A talk on binder design against an aminoacyl-tRNA synthetase class II (D/K/N) domain-containing protein

The target today is the aminoacyl-tRNA synthetase class II (D/K/N) domain-containing protein from Rotaria sp. Silwood1, and our binder is a 64-residue miniprotein. Everything I describe, both the structures and how well each design binds, was computed, not measured at the bench.

Target sequence: MFEFELPGGLDKLMELEKEFLEFLGFGSKNSFATGKYEEMSLKYDVDIIESEDELQIADEYGPVFFLTHFPERTNPFWNMKRNENNKTLSNKIDVLLHGMETIGSAERSCNADEQRQAFYTIEDGNYAQKLFDLFGKEQVEAELNDFLSQEFFPRSGGGIGVTRMIRAMELSGLMEGN

Starting binder sequence: QDAEEFLEKQEKRLSRQFRDFIRAVRRLSSGGDDDDPARSPAIIKFFKKIYRALLRLLRRFYLQ

The two are predicted to dock like this:
């Protein structure tokens, strides 16, 4: 995983990712397909988008697809910002390359209380409980409190699956070399 | 001011991740069953392109 962070929100995140993919040769940044999670789940009549659905997205929309605005049922990570217009959605982007998630990214929350609440409630509380079981509740809560005490600024970040990126470049004929 | 500090943190993070990946690729190619001896150099070449592209874009986004 090749991780990055940038200033700005969801729009800046998408801008950076589109320019990045254009530079690598995947196509024009203005031509990449985009769809919201709920629109795609409705289109394919599924509650959760799975690998088979992601392959169908590639078949229908092409090799580059931006899947965005993830609902709570997908258990978005606790530090992701909720959408301002619909708080049931997180400002998350998964970039599907040739039908496989290759970049996972999101706008980060600047709200300590919102993040704390999400930490204890995602996966019906099982996320926090797993960490408590592995590392001890007191240690986990101390680390969470320390993280949440910082001054937050508008920021986004993500991770590039390097093996999956190389796969995508190969499939798109972008691996020129000797 | 603060942007420059955060950018420096990101540059150090990316540099570390880049070195770790290059090291991992070299280890796999030295012990590999492989019918394509050009694959590891090609992987490294394109990962350098990925690294440089991301670094350039991050600098622009932090320093605007």
């Amino acid at each position: 995983m090749f991780e990055f962070e940038l200033p700005g929100g969801l729009d800046k995140l998408m801008e950076l990712e589109k320019e990045f993919l254009e530079f690598l040769g995947f196509g024009s940044k203005n031509s990449f397909a985009t769809g919201k999670y709920e629109e795609m789940s409705l289109k394919y009549d599924v509650d959760i988008i799975e690998s088979e659905d992601e392959l169908q997205i590639a078949d229908e929309y092409g090799p580059v697809f931006f899947l965005t605005h993830f609902p709570e049922r997908t258990n978005p990570f606790w530090n992701m910002k909720r959408n301002e217009n619909n708080k049931t959605l997180s400002n998350k982007i998964d970039v599907l390359l040739h039908g496989m998630e290759t970049i996972g990214s999101a706008e980060r929350s600047c709200n300590a209380d919102e993040q704390r609440q999400a930490f204890y409630t995602i996966e019906d509380g099982n996320y926090a409980q797993k960490l408590f079981d592995l590392f001890g509740k007191e240690q986990v809560e101390a680390e969470l409190n320390d993280f949440l005490s910082q001054e937050f600024f508008p920021r986004s970040g993500g991770g590039i699956g390097v093996t999956r990126m190389i796969r995508a470049m190969e499939l798109s004929g972008l691996m020129e070399g000797n | 001011q603060d942007a420059e500090e955060f950018l420096e943190k990101q540059e150090k993070r990316l540099s570390r991740q880049f070195r770790d990946f290059i090291r991992a690729v070299r280890r796999l190619s030295s012990g590999g069953d492989d019918d394509d001896p050009a694959r590891s150099p090609a992987i490294i070449k394109f990962f350098k392109k990925i690294y440089r592209a991301l670094l350039r874009l991050l600098r622009r986004f932090y320093l605007q």

The first mutant carries two edits, Phe18Trp in the binder's first helix and Phe61Leu near the end of its second. The predicted effect is negative, so the starting design remains the best design so far. Binder Phe61 lies against target residues Leu6, Lys12, Glu15 and Leu16. Leu61 keeps only Leu6 and Leu16. Residue 18 hardly meets target Phe2 either before or after the edit. A plausible reading is that the smaller, non-aromatic leucine covers too little of this patch, though the two edits are not separated.

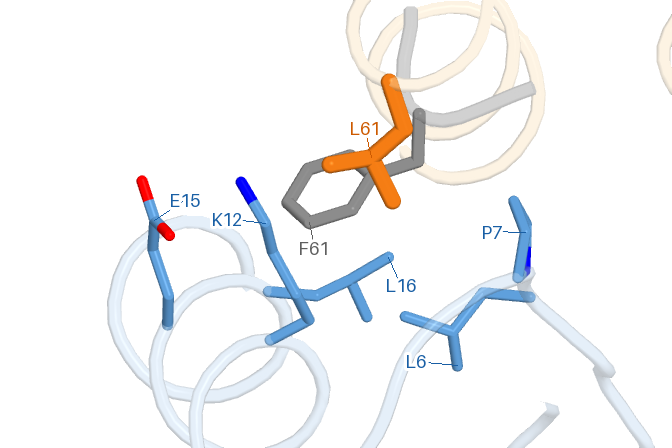
Close-up of the binder edit Phe61Leu, with the old side chain in gray, the new one in orange and target residues Leu6, Pro7, Lys12, Glu15 and Leu16 in blue. The close-ups each come from a single predicted structure, whose polar contacts are dashed; only those that persist from model to model count as bonds in the text.

The next mutant combines Phe6Arg, early in helix 1, with Arg39Tyr, in the loop before helix 2. The predicted effect is positive, and both edits are carried forward. Arg6 still rests on target Phe153, just as Phe6 did. Arg39 had a salt bridge with target Glu170, whereas Tyr39 has no lasting contact with the target. On paper, then, the interface loses an interaction and gains none. The contacts do not explain the improvement, and we can't say which edit brings it.

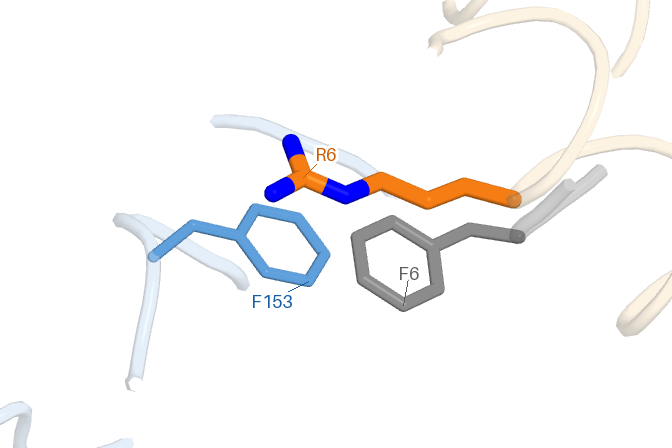
Close-up of the binder edit Phe6Arg beside target residue Phe153.

Now Ala42Arg, at the start of helix 2, together with Phe61Tyr. The predicted effect is neutral, and the best design so far stays in place. Ala42 scarcely reaches target Met175, while Arg42 lies against it. Tyr61 keeps all four of the target neighbors that Phe61 had, and its side chain adds hydrogen bonds to the backbone of Leu16 and to Glu19. Tyrosine is still aromatic, which may be why it fits here. The extra hydrogen bonds bring no predicted gain in this pairing.

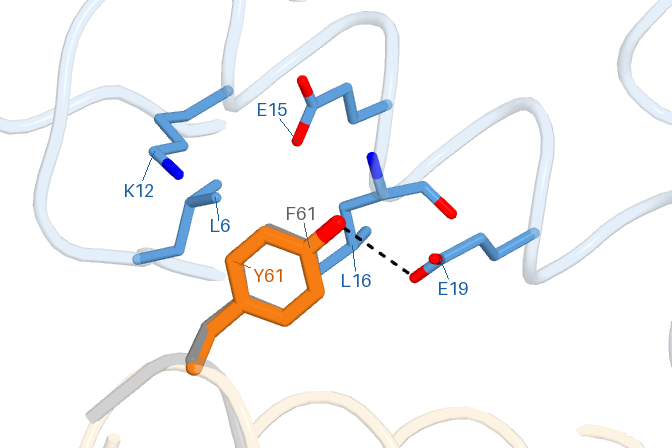
Close-up of the binder edit Phe61Tyr with target residues Leu6, Lys12, Glu15, Leu16 and Glu19.

The following mutant has Leu57Met and Tyr62Phe, both in the last turns of helix 2. The predicted effect is strongly negative, and neither edit is kept. Met57 holds on to target Leu16, Glu19 and Phe20 and adds Phe23. Phe62 still covers target Glu5, Leu6 and Pro7, but the side-chain hydrogen bond from Tyr62 to the backbone of Glu5 is gone, because phenylalanine has no hydroxyl. That loss probably contributes. Some contacts also shift elsewhere, including the loss of binder Phe21 against target Val162.

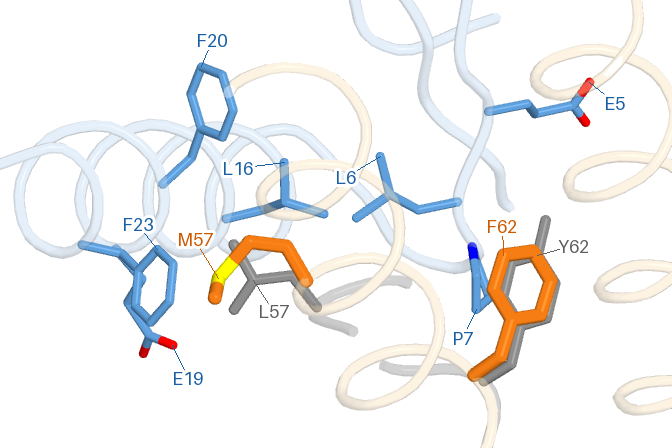
Close-up of the binder edits Leu57Met and Tyr62Phe with target residues Glu5, Leu6, Pro7, Leu16, Glu19, Phe20 and Phe23.

Phe61Tyr returns in the next mutant, this time beside Gln10Asn in helix 1. The predicted effect is negative, and the best design so far is unchanged. Tyr61 makes the same contacts and hydrogen bonds as before. Asn10 also keeps its place against target Glu5 and its hydrogen bond to that residue's backbone. What disappears is a neighboring interaction, the salt bridge between binder Arg13 and target Glu3. The shorter asparagine may disturb this stretch of helix 1, but that is only an inference.

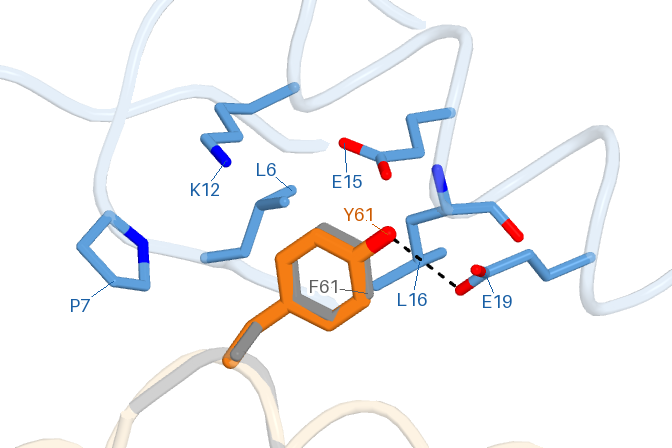
Close-up of the binder edit Phe61Tyr with target residues Leu6, Pro7, Lys12, Glu15, Leu16 and Glu19.

Gln10Asn appears again, now with Phe46Met in helix 2. Once more the predicted effect is negative, and nothing is carried forward. Phe46 sits on target Met169 and Met175, and Met46 touches both and adds Ile166. So the local contact at position 46 looks no poorer. The Arg13 salt bridge with target Glu3 is missing here too, as in the previous mutant that carried Asn10. Its loss is a reasonable suspect, although methionine's lack of an aromatic ring could matter as well.

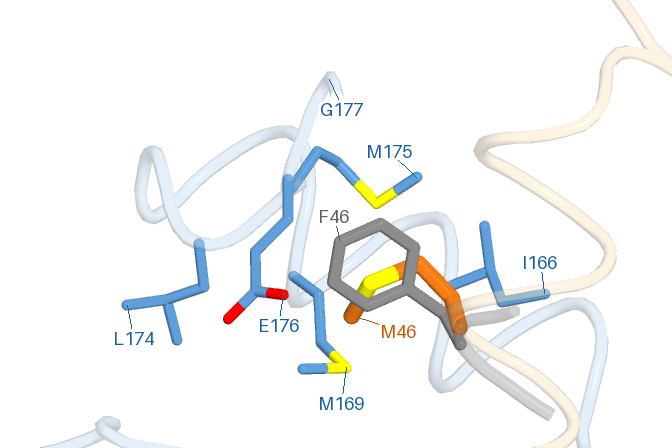
Close-up of the binder edit Phe46Met with target residues Ile166, Met169, Leu174, Met175, Glu176 and Gly177.

Next come Arg6Phe, which restores the starting residue at position 6, and Phe46Tyr. The predicted effect is strongly negative, and the best design so far keeps Arg6 and Phe46. Phe6 still touches target Phe153. Tyr46 gains neighbors, reaching target Ile166 and Glu176 and forming a side-chain hydrogen bond to the backbone of Glu176. Meanwhile the Arg13 salt bridge with target Glu3 is lost, as is the contact between binder Leu54 and target Phe2. Those losses may outweigh the gains around Tyr46.

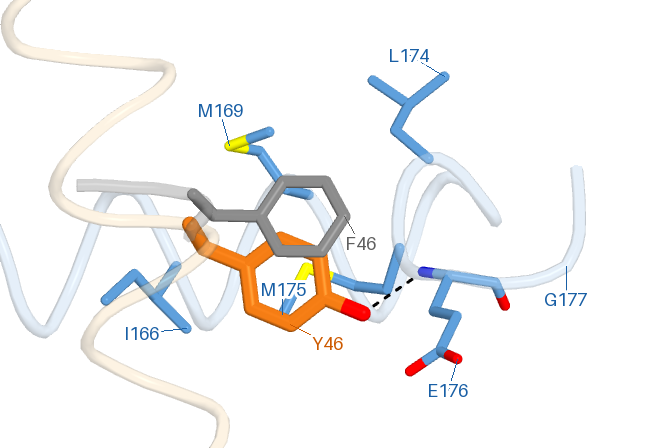
Close-up of the binder edit Phe46Tyr with target residues Ile166, Met169, Leu174, Met175, Glu176 and Gly177.

A close relative follows, with Arg6Gln and the same Phe46Tyr. Here the predicted effect is negative, though less severely so than with Phe6, and the best design so far stands. Gln6 rests on target Phe153, as every residue at this position has so far. Tyr46 again has its hydrogen bond to the backbone of target Glu176, and Leu54 again loses target Phe2. Since the two mutants differ only at position 6, glutamine is predicted to suit that site better than phenylalanine when Tyr46 is present. Perhaps a polar side chain is the more comfortable one there.

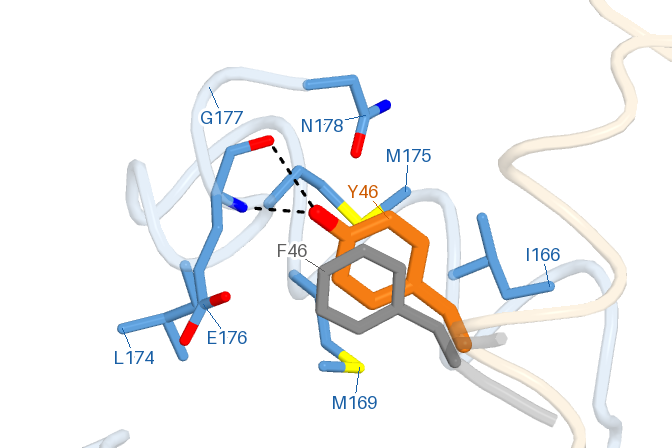
Close-up of the binder edit Phe46Tyr with target residues Ile166, Met169, Leu174, Met175, Glu176, Gly177 and Asn178.

Now two glutamates at once, Leu14Glu in helix 1 and Tyr62Glu in helix 2. The predicted effect is strongly negative, and the modelling gives no trustworthy placement of this mutant on the target, so there are no new contacts to read. In the best design so far, which is retained, Leu14 sits on target Phe2, and Tyr62 covers Glu5, Leu6 and Pro7. A negative charge is likely to be unwelcome against the nonpolar Phe2 and close to the acidic Glu5.

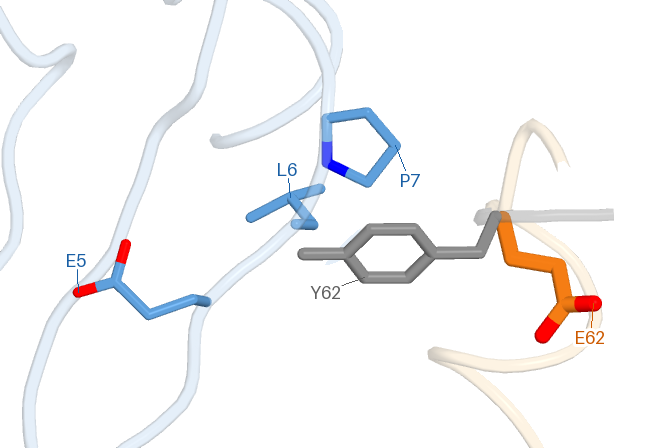
Close-up of the binder edit Tyr62Glu with target residues Glu5, Leu6 and Pro7.

The next mutant puts tyrosine at two helix 1 positions, Arg6Tyr and Phe18Tyr. The predicted effect is strongly negative, and both edits are dropped. Yet the contacts look healthy. Tyr6 lies on target Phe153, and Tyr18 meets target Phe2 more fully than Phe18 does. Elsewhere, binder Ile50 gains Phe2 while Leu54 loses it. Losing the positive charge at position 6 may count against the design, but the contacts themselves don't account for so large a drop.

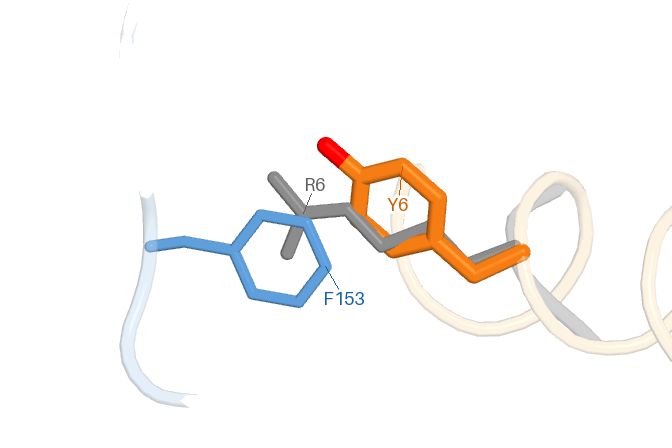
Close-up of the binder edit Arg6Tyr beside target residue Phe153.

Here we have Gln17Val in helix 1 and Tyr62Leu in helix 2. The predicted effect is strongly negative, again without a dependable pose, and the best design so far is untouched. In that design, the Gln17 side chain hydrogen-bonds to the backbone of target Glu3, and Tyr62 does the same with Glu5. Neither valine nor leucine has a side chain that can hydrogen-bond, so both anchors would be forfeited. That is a likely reason, although the mutant doesn't tell us which loss matters more.

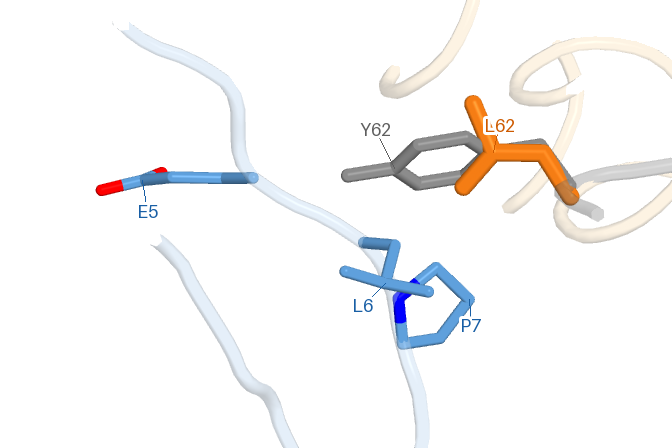
Close-up of the binder edit Tyr62Leu with target residues Glu5, Leu6 and Pro7.

On to Phe18Ile in helix 1 with Leu54Phe in helix 2. The predicted effect is negative, and the best design so far keeps its place. Leu54 touches target Phe2 and Phe4. Phe54 stays on Phe4 and picks up Leu16, Phe20 and Ile160, but gives up Phe2. Nearby, binder Lys49 loses target Leu24 and Ala53 loses Phe20. The bulkier ring may be crowding its surroundings. Residue 18 remains at the margin of Phe2.

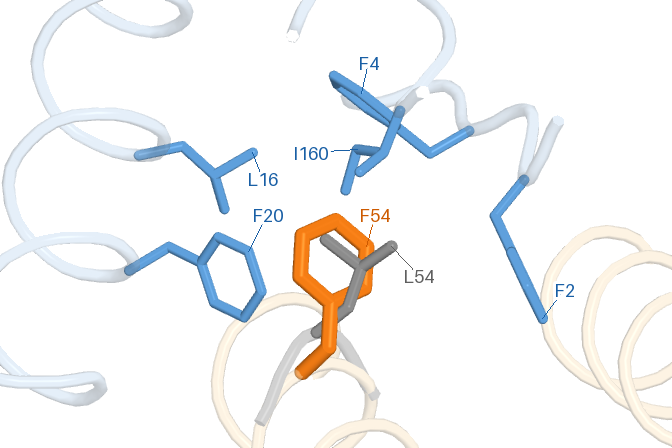
Close-up of the binder edit Leu54Phe with target residues Phe2, Phe4, Leu16, Phe20 and Ile160.

The next pair, Ala42Lys and Phe61Pro, lies entirely in helix 2. The predicted effect is strongly negative, with no reliable pose, and neither edit survives. Position 42 touches the target only lightly in the best design so far, and it accepted arginine earlier, in a neutral pairing. Phe61, by contrast, covers target Leu6, Lys12, Glu15 and Leu16. Proline is a poor helix residue and a small replacement for phenylalanine, so it is the likelier culprit, though this is not isolated.

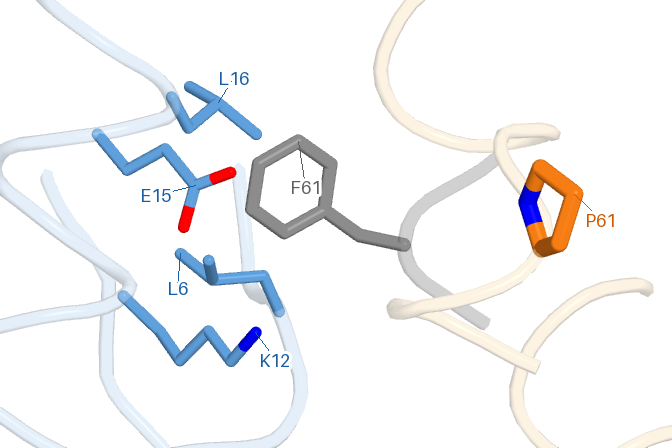
Close-up of the binder edit Phe61Pro, laid onto the earlier design's pose, with target residues Leu6, Lys12, Glu15 and Leu16.

Staying in helix 2, we have Lys45His and Leu54Met. The predicted effect is positive, and this mutant becomes the best design so far, with both edits carried forward. Lys45 had no steady contact, while His45 rests on target Asn178. Met54 keeps Phe2 and Phe4 and adds Leu16 and Phe20. There is a cost, since Gln10 loses its hydrogen bond to the backbone of target Glu5. Methionine's long, flexible side chain may explain the wider reach at position 54, but the credit can't be divided between the two edits.

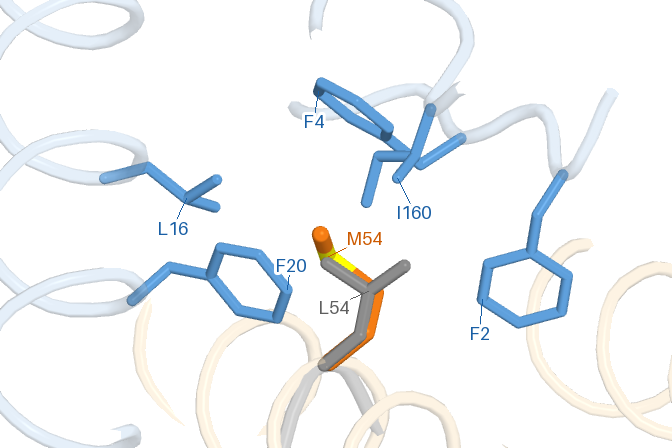
Close-up of the binder edit Leu54Met with target residues Phe2, Phe4, Leu16, Phe20 and Ile160.

Working from that design, the next mutant has Gln10Leu and Phe18Ile, both in helix 1. The predicted effect is strongly negative, and the edits are discarded. Gln10 lies against target Glu5, while Leu10 only grazes it. The Arg13 salt bridge with target Glu3 goes too, and so does the contact of binder Ile50 with Phe2. Ile18 has no steady contact at all. A nonpolar leucine is probably a poor partner for the charged Glu5.

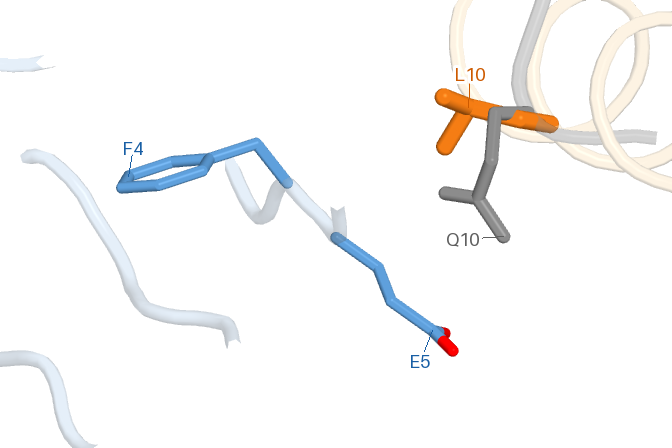
Close-up of the binder edit Gln10Leu with target residues Phe4 and Glu5.

Now a positive charge goes into each helix, with Leu14Lys and Ile50Arg. The predicted effect is strongly negative, no credible pose emerges, and the best design so far remains. There, Leu14 sits on target Phe2, and Ile50 is surrounded by Phe2, Phe20, Met165 and Met169. Those are all nonpolar neighbors, so a charged side chain among them is likely to be costly.

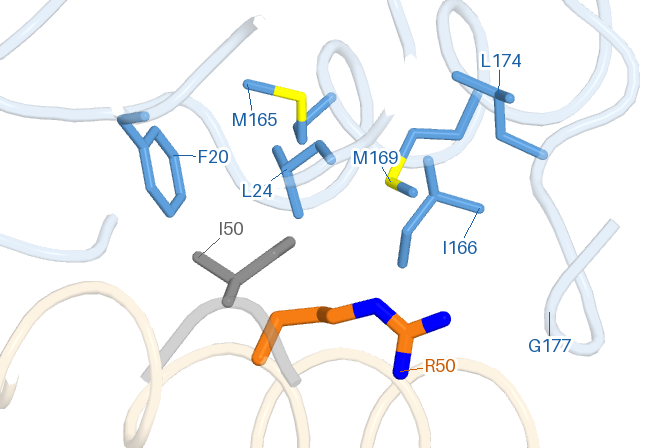
Close-up of the binder edit Ile50Arg with target residues Phe20, Leu24, Met165, Ile166, Met169, Leu174 and Gly177.

Then come Arg60Lys and Phe61Tyr, side by side at the end of helix 2. The predicted effect is neutral, and the best design so far is kept as it is. Lys60 preserves the salt bridge with target Glu19, as its matching positive charge would suggest. Tyr61 keeps the contacts of Phe61, adds Glu19, and again hydrogen-bonds to that residue and to the backbone of Leu16.

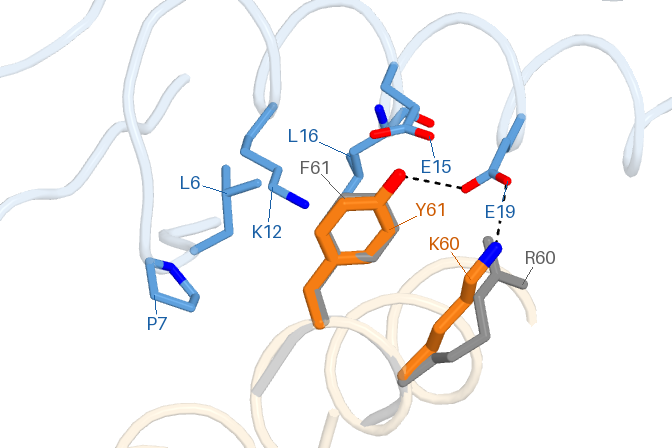
Close-up of the binder edits Arg60Lys and Phe61Tyr with target residues Leu6, Pro7, Lys12, Glu15, Leu16 and Glu19.

So the overall best is the mutant that brought in His45 and Met54 on top of Arg6 and Tyr39. It is predicted to bind far better than the starting design.

Final binder sequence: QDAEERLEKQEKRLSRQFRDFIRAVRRLSSGGDDDDPAYSPAIIHFFKKIYRAMLRLLRRFYLQ

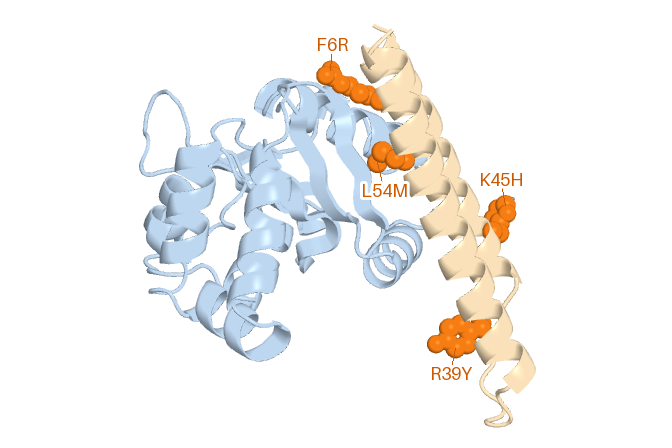
The whole final complex, with the target in pale blue, the binder in pale orange and the side chains that differ from the start as orange spheres.

What does this target want from a binder? The predictions favor a nonpolar center, where binder Leu14, Ile50 and residue 54 meet target Phe2 and its neighbors. Charge at 14 or 50 appears only in mutants that fail badly. At 54, methionine sits in an improved design and phenylalanine in a worse one, each alongside another edit.

Around that center, polar groups matter. Tyr62 looks best left alone, since phenylalanine, leucine and glutamate all come with strongly negative predictions, though never as single edits. Gln17 deserves the same caution on thinner evidence. Gln10 is favored over asparagine and leucine, and Arg13 should be free to reach target Glu3. Position 60 wants a positive charge for target Glu19.

Position 61 calls for an aromatic residue. Tyrosine roughly matches phenylalanine in two pairings, while leucine and proline accompany losses. Phe46 is also the safer choice over methionine or tyrosine, even though both make more contacts. At position 6, arginine is favored over phenylalanine, tyrosine and glutamine, for reasons the contacts leave open. The things to avoid are charge against the nonpolar center, proline late in helix 2, and the assumption that more contacts mean a better predicted binder.